# Minibinder design review: signal recognition particle 19 kDa protein

The target is the signal recognition particle 19 kDa protein.

Target sequence: MRKLDKFIIWPVYFDINKTRKEGRRVPKNLAVVSPKILEVKEAADKLGLENEVNLEAHFPKMPWAKMGMLMVEKRESKEELIQDLARHLQKIKSQQAAQLAKR

Starting binder sequence: HVNIPELEALVRELVSVAVDGMKNGTNGEAAAEVHEQLKKKNIDELREMYKFAERQISQMDGSDRYLHIGMLYLEDVVDDMLVEKEDEAQ

The predicted pose of the binder on its target:
């Protein structure tokens, strides 16, 4: 397996408030509000995937948007990776909301 | 038909744009340039560019970190454009 081959994952892939043309790659029932690059990294870490974040990356369709990108090792198809990340990201966001509600 | 040598030269040029963006802190300007150039390409041209980028990555030794990231970035932008154009063909 070549270690230089990576998938790039953009937070916009998971954004419930973006259209597919704007970059969303999952159906709305797998999407979240305001996904952040470090939350996507946390999801990848929970999956046990080697990854590296680039905080300064700009999404080409929205070049004004410094949302960052995640470079992830290839274990499965990109579409399967995106779905796995989406499920864990939803869990992360839900846990954040629950913690805020306890305050 | 596609002009393969011309498309390969464009991949190298756009990778250079991405690399310069990272080195100079001008990633937004680089992203805009890459997007503007790639949106001019049709599906067949983008497929050839993707194949070339993928092949280049498979041949890299990874010693040049900026080049490696730039190649991954360019490959991803081409793939993203292919996904968009394939959706539009529906």
């Amino acid at each position: 397996m070549r270690k230089l081959d990576k998938f790039i994952i953009w937070p916009v892939y998971f954004d419930i408030n973006k259209t597919r043309k704007e970059g969303r790659r999952v159906p709305k029932n797998l999407a979240v509000v305001s996904p952040k690059i470090l939350e996507v990294k946390e999801a990848a870490d929970k999956l046990g995937l080697e990854n590296e974040v680039n905080l300064e990356a700009h999404f080409p369709k929205m070049p004004w948007a410094k949302m960052g990108m995640l470079m992830v090792e290839k274990r499965e198809s990109k579409e399967e990776l995106i779905q796995d990340l989406a499920r864990h990201l939803q869990k992360i966001k839900s846990q954040q909301a629950a913690q805020l509600a306890k305050r | 038909h596609v002009n393969i040598p011309e498309l390969e030269a464009l991949v190298r040029e756009l990778v250079s744009v991405a690399v310069d963006g990272m080195k100079n802190g001008t990633n937004g300007e680089a992203a805009a340039e890459v997007h503007e150039q790639l949106k001019k390409k049709n599906i067949d041209e983008l497929r050839e560019m993707y194949k070339f980028a993928e092949r280049q990555i498979s041949q890299m030794d990874g010693s040049d970190r900026y080049l490696h990231i730039g190649m991954l970035y360019l490959e991803d932008v081409v793939d993203d454009m292919l996904v968009e154009k394939e959706d539009e063909a529906q």

Every structure and binding outcome described here comes from computational prediction, and none has been measured.

## Helix 4 and the target's basic residues

Round 1 applies p.Glu75Leu + p.Asp87Leu to the starting binder, and predicted affinity falls sharply. Binder Glu75 only grazes target Lys6, as Asp87 does target Arg20, and neither leucine holds a steady contact. Acids may suit these basic surroundings even without close pairing, though the two effects cannot be separated. The template, meaning the best design so far and the base for the next round, remains the starting binder.

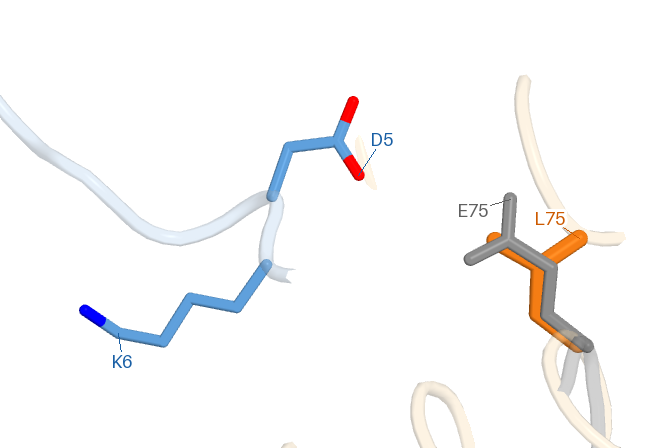
Binder p.Glu75Leu is shown near target Asp5 and Lys6, with the old side chain in gray, the new one in orange and target residues in blue. Only one of the repeated predictions is pictured each time, with dashes for its possible hydrogen bonds; the text follows the consensus of the predictions, so the two can differ.

In round 2, p.Val83Trp leaves predicted binding about the same. Binder Val83 rests against target Arg25, and tryptophan keeps that contact while also reaching target Arg20. An aromatic ring can stack well with arginine, but the added contact brings no evident gain, and the template keeps valine.

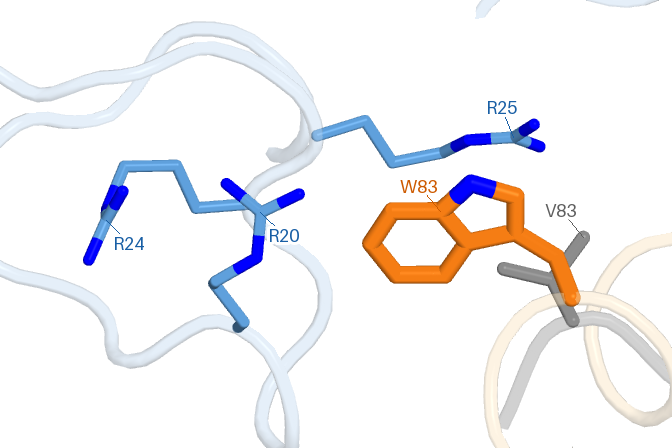
Binder p.Val83Trp is shown with target Arg20, Arg24 and Arg25.

## Target Pro63 and the arginines opposite helix 4

Round 3 introduces p.Ala32Ile, which is predicted to impair binding. Either side chain on binder helix 2 meets target Pro63, but contacts shift along helix 4. Binder Ile69 and Tyr73 lose target Met71 and Met69, respectively, while binder Leu72 gains target Ile8. The bulkier residue may nudge the binder out of position, and alanine stays.

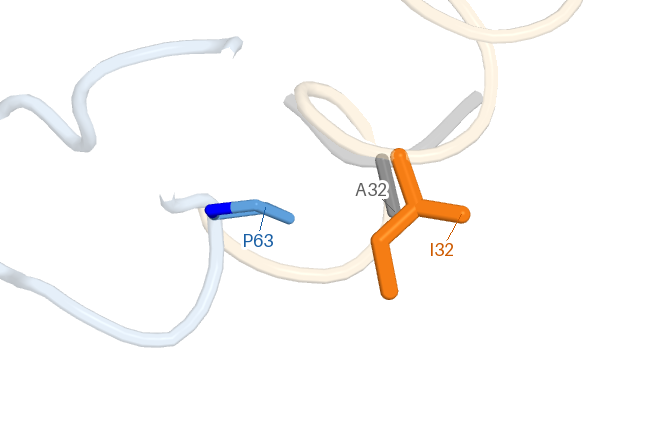
Binder p.Ala32Ile appears beside target Pro63.

With p.Val83Tyr in round 4, predicted affinity is essentially unchanged. Tyrosine preserves valine's packing against target Arg25 and adds a hydrogen bond to target Arg20. As with tryptophan, reaching that arginine from this position seems to be worth little, and the mutation is not kept.

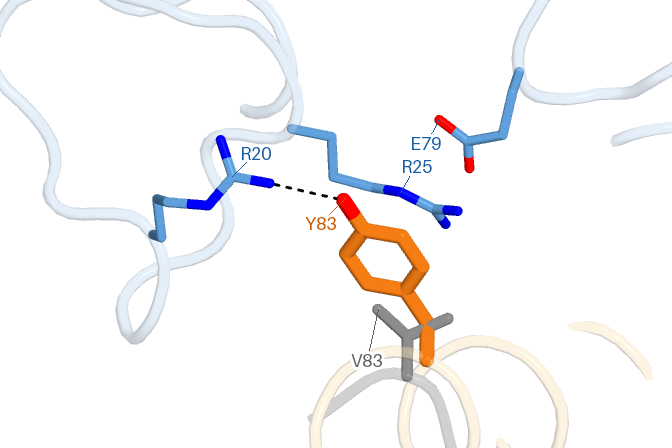
Binder p.Val83Tyr is drawn with target Arg20, Arg25 and Glu79.

## The target's N-terminus and His58 loop

Round 5 tests p.Asp61Tyr, and the variant is predicted to bind worse. Asp61, in a binder loop, makes only glancing contact with target Leu4. Tyrosine lies against target Met1 instead, and binder Leu72 loses its contact with target Lys6. A chain end is often mobile and may be a poor substitute for that packing. The template retains aspartate.

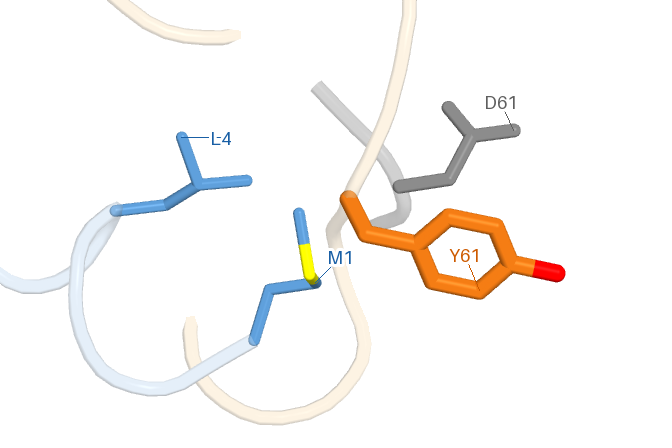
Binder p.Asp61Tyr is shown with target Met1 and Leu4.

The round 6 mutation, p.Gly28Leu, is predicted to destabilize the complex. Gly28 on binder helix 2 scarcely meets target His58 and Pro63, whereas leucine presses against both and against target Trp64. The added contacts do not explain the loss, although the helix may need a small residue to approach this loop comfortably. Glycine stays.

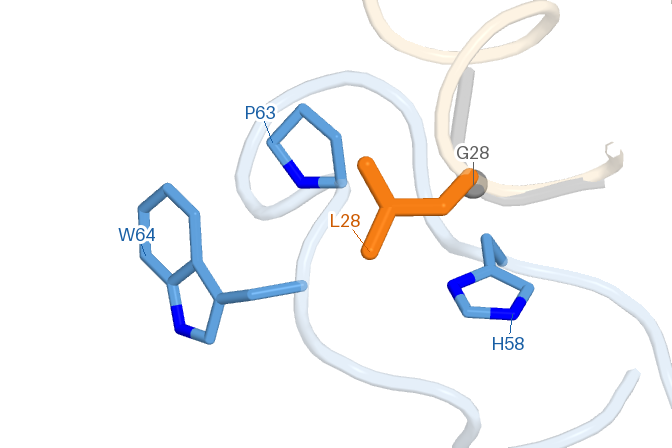
Binder p.Gly28Leu appears with target His58, Pro63 and Trp64.

## Target Lys61, Pro63 and Lys6

Round 7 combines p.Met22Gln + p.Glu84Ile and is predicted to diminish binding. On binder helix 1, glutamine loses methionine's faint contact with target Asn54. On helix 4, isoleucine still touches target Lys61 but cannot form glutamate's salt bridge. Elsewhere, binder Asp80 gains target Tyr13 and binder Ile57 loses target Asp5. Depriving the lysine of a polar partner is a plausible cause, but neither mutation is tested alone, and neither is kept.

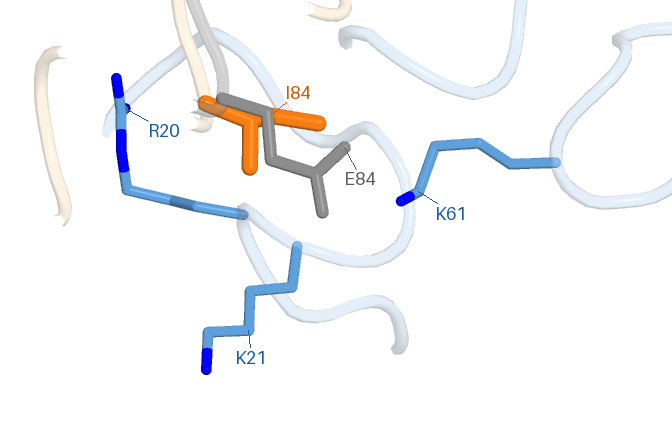
Binder p.Glu84Ile is drawn with target Arg20, Lys21 and Lys61.

In round 8, p.Ala32Thr + p.Glu75Val is predicted to impair binding severely. Threonine meets target Pro63 as alanine does, while valine gives up glutamate's light touch on target Lys6. Binder Glu54 gains a salt bridge to target Lys74 but also comes close to the like charge of target Asp5. Crowding at binder position 32, the missing acid at 75 and this repulsion could all contribute. The template is unchanged.

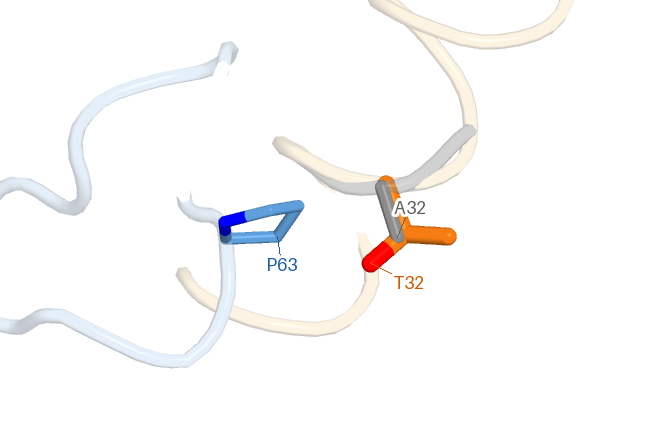
Binder p.Ala32Thr is shown beside target Pro63.

## The middle of helix 4 and the target's strands

Round 9 makes the mutation p.Tyr73Thr, and predicted affinity falls. Binder Tyr73 nestles among target Trp10, Pro60 and Met69 and hydrogen bonds to the backbone of target His58. Threonine merely brushes target Ile8 and Met69, and binder Ile69 loses target Met71. A new salt bridge from binder Asp79 to target Lys78 apparently cannot make up for the ring's surface and reach, so tyrosine stays.

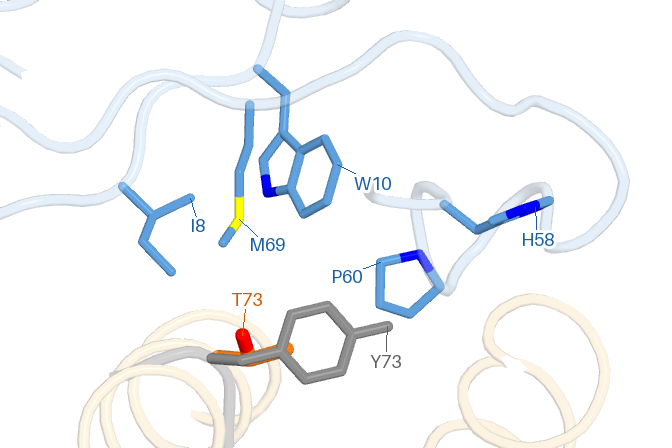
Binder p.Tyr73Thr appears with target Ile8, Trp10, His58, Pro60 and Met69.

The round 10 variant, p.Leu72Trp + p.Asp76Met, is predicted to bind far worse. In the template, binder Leu72 lies against target Lys6, while binder Asp76 touches target Ile8, hydrogen bonds to Trp10 and pairs with Lys78. The variant cannot be placed reliably on the target, so its contacts are unknown. Larger side chains one helical turn apart may overfill this surface, and both are dropped.

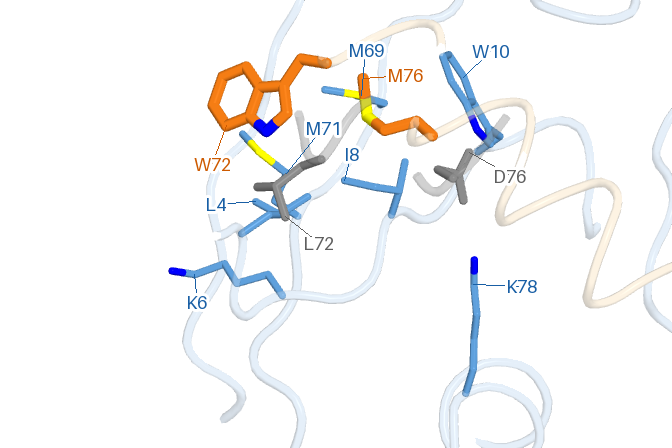
Binder p.Leu72Trp + p.Asp76Met is shown with target residues including Lys6, Ile8, Trp10 and Lys78.

Round 11 introduces p.Asp76Ser, which is predicted to improve binding. Serine stays against target Ile8 but gives up aspartate's hydrogen bond to target Trp10 and salt bridge to Lys78. Meanwhile, binder Leu72 gains target Ile8, and binder Asp79 forms salt bridges with target Arg25 and Lys78. A small neutral residue is probably easier to bury here, leaving the charge pairing to a neighbor. This variant becomes the template.

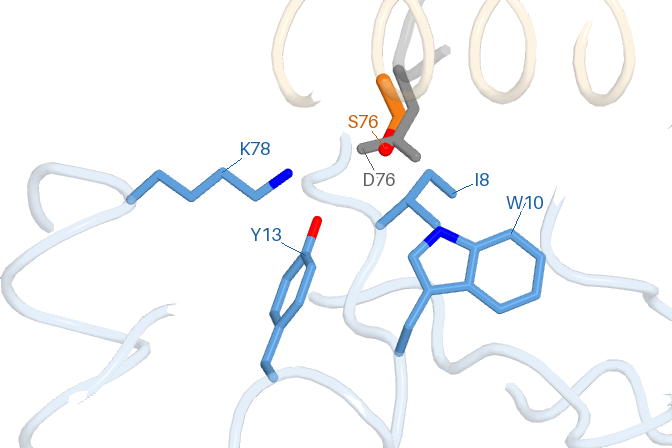
Binder p.Asp76Ser is drawn with target Ile8, Trp10, Tyr13 and Lys78.

## The C-terminal part of helix 4

In round 12, p.Val83Gln is predicted to diminish binding relative to the Ser76 template. Glutamine contacts target Arg25 just as valine does, so the contacts offer no explanation. Since valine, tryptophan and tyrosine fare alike on the earlier template, the position may prefer a nonpolar or aromatic surface against the arginine. Valine is retained.

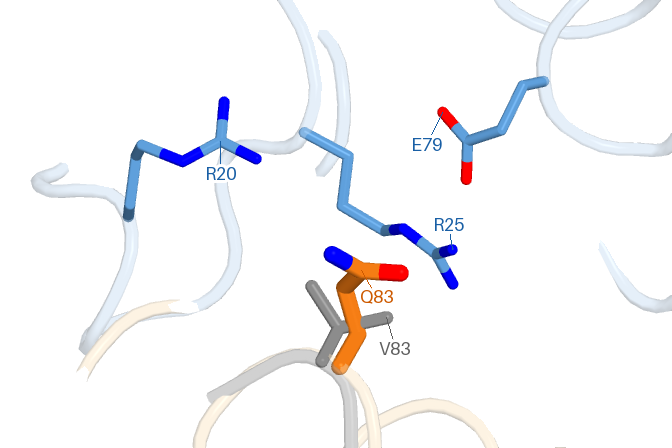
Binder p.Val83Gln appears with target Arg20, Arg25 and Glu79.

Round 13 tests p.Glu88Trp, and predicted affinity falls. Binder Glu88 hardly reaches target Lys21, whereas tryptophan lies against it. Losing a negative charge near this basic patch, or exposing a large ring at the binder's tip, may cost more than the packing returns. The template keeps glutamate.

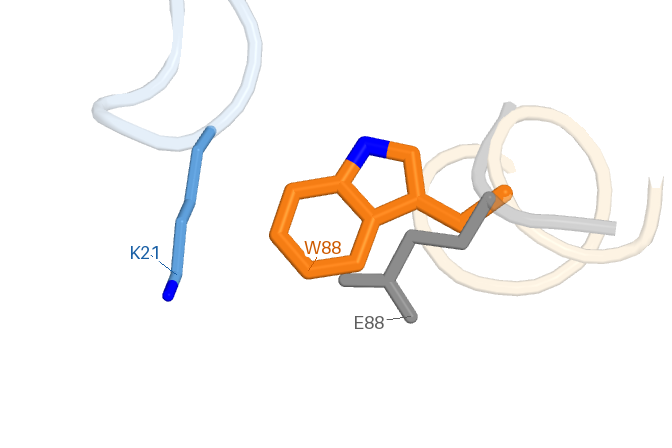
Binder p.Glu88Trp is shown beside target Lys21.

Round 14 combines p.Leu74Val + p.Glu84Gln and is predicted to stabilize the complex. Binder position 74 has no lasting target contact before or after, so any effect there is presumably indirect. At position 84, the salt bridge to target Lys61 becomes a hydrogen bond, preserving a polar link that isoleucine cannot offer in round 7. Neither mutation can be credited alone, and both enter the template.

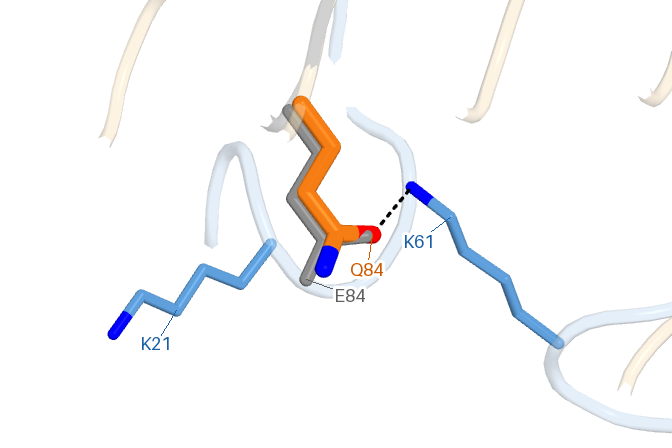
Binder p.Glu84Gln is drawn with target Lys21 and Lys61.

With p.Asp87Gln in round 15, the design is predicted to bind worse. Binder Asp87, only a marginal contact in the starting design, forms a salt bridge with target Arg20 in the current template. Glutamine just skims that arginine, and a new salt bridge between binder Glu54 and target Lys74 does not appear to compensate. The charge probably matters, consistent with round 1, and aspartate stays.

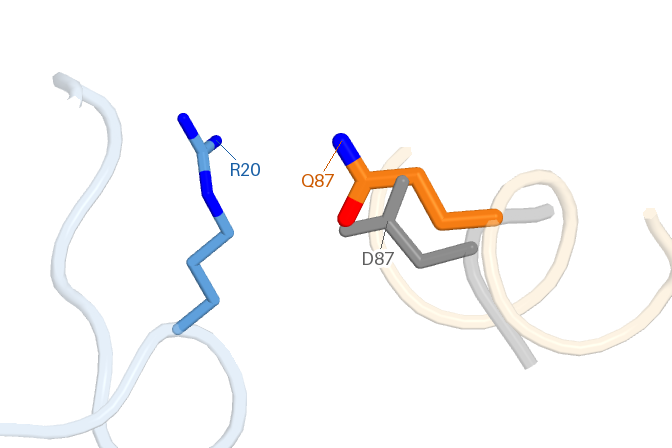
Binder p.Asp87Gln appears beside target Arg20.

## Helix 4 against target Pro60

Round 16 introduces p.Val77Ala, which is predicted to boost binding. Binder Val77 sits against target Pro60, while alanine makes only slight contact. Farther along the helix, binder Gln84 gains packing against target Lys21 and Lys61. Trimming the side chain may let helix 4 settle more favorably, and the mutation is carried forward.

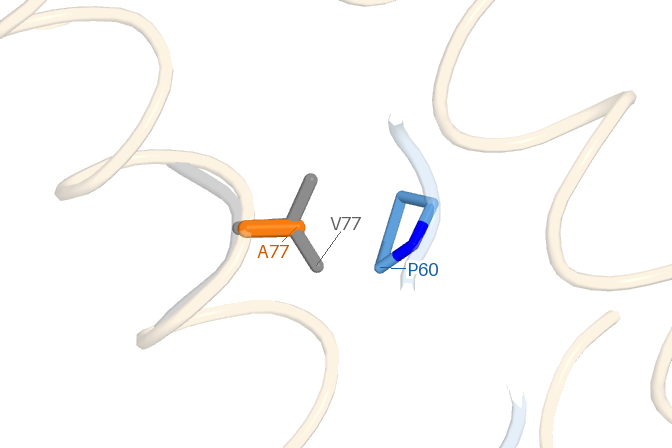
Binder p.Val77Ala is shown beside target Pro60.

## The whole interface

The best design of the series carries p.Leu74Val + p.Asp76Ser + p.Val77Ala + p.Glu84Gln. It is predicted to bind far better than the starting binder, and its interface is modelled with confidence.

Final binder sequence: HVNIPELEALVRELVSVAVDGMKNGTNGEAAAEVHEQLKKKNIDELREMYKFAERQISQMDGSDRYLHIGMLYVESAVDDMLVQKEDEAQ

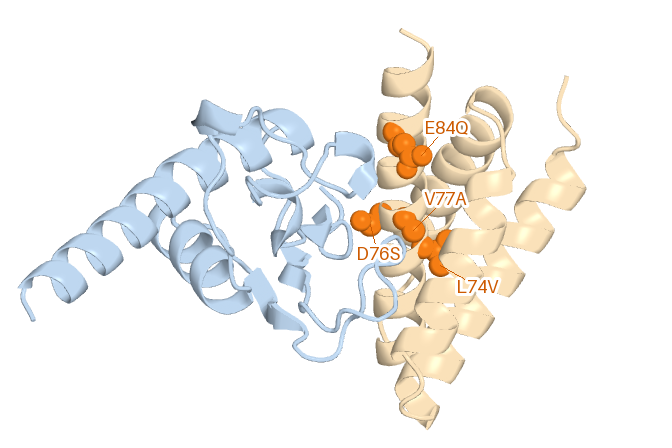
The whole final complex is shown with the target in pale blue, the binder in pale orange and the side chains that differ from the start as orange spheres.

The predictions favor an interface built around binder helix 4. Tyr73 supplies an aromatic ring against target Trp10, Pro60 and Met69, along with a hydrogen bond to the target's His58 backbone. Binder Leu72 provides aliphatic packing across target Lys6, Ile8 and Met71. Nearby, small side chains do best among those tried: serine at binder position 76 and alanine at 77. Helix 2 likewise fares best with Gly28 and Ala32 facing the target loop around His58 and Pro63. Binder Arg65 pairs with target Glu52 and binder His68 engages target Leu4, though neither is varied here.

Toward the binder's C-terminus, the models favor acidic and polar partners for the target's basic residues. Binder Asp79 pairs with target Arg25 and Lys78, Asp80 with target Arg25, and Asp87 with target Arg20, while neutral Gln84 serves for target Lys61. Binder position 83 accepts valine or an aromatic residue but disfavors glutamine.

The predictions argue against shortening Tyr73, adding bulk at binder positions 28 and 32, or enlarging 72 and 76 together. They also disfavor trading the binder's peripheral acids for hydrophobic residues, although the evidence at positions 75, 84 and 87 comes from paired mutations. An extra contact from a larger side chain is not, by itself, a reason to expect better binding to this target.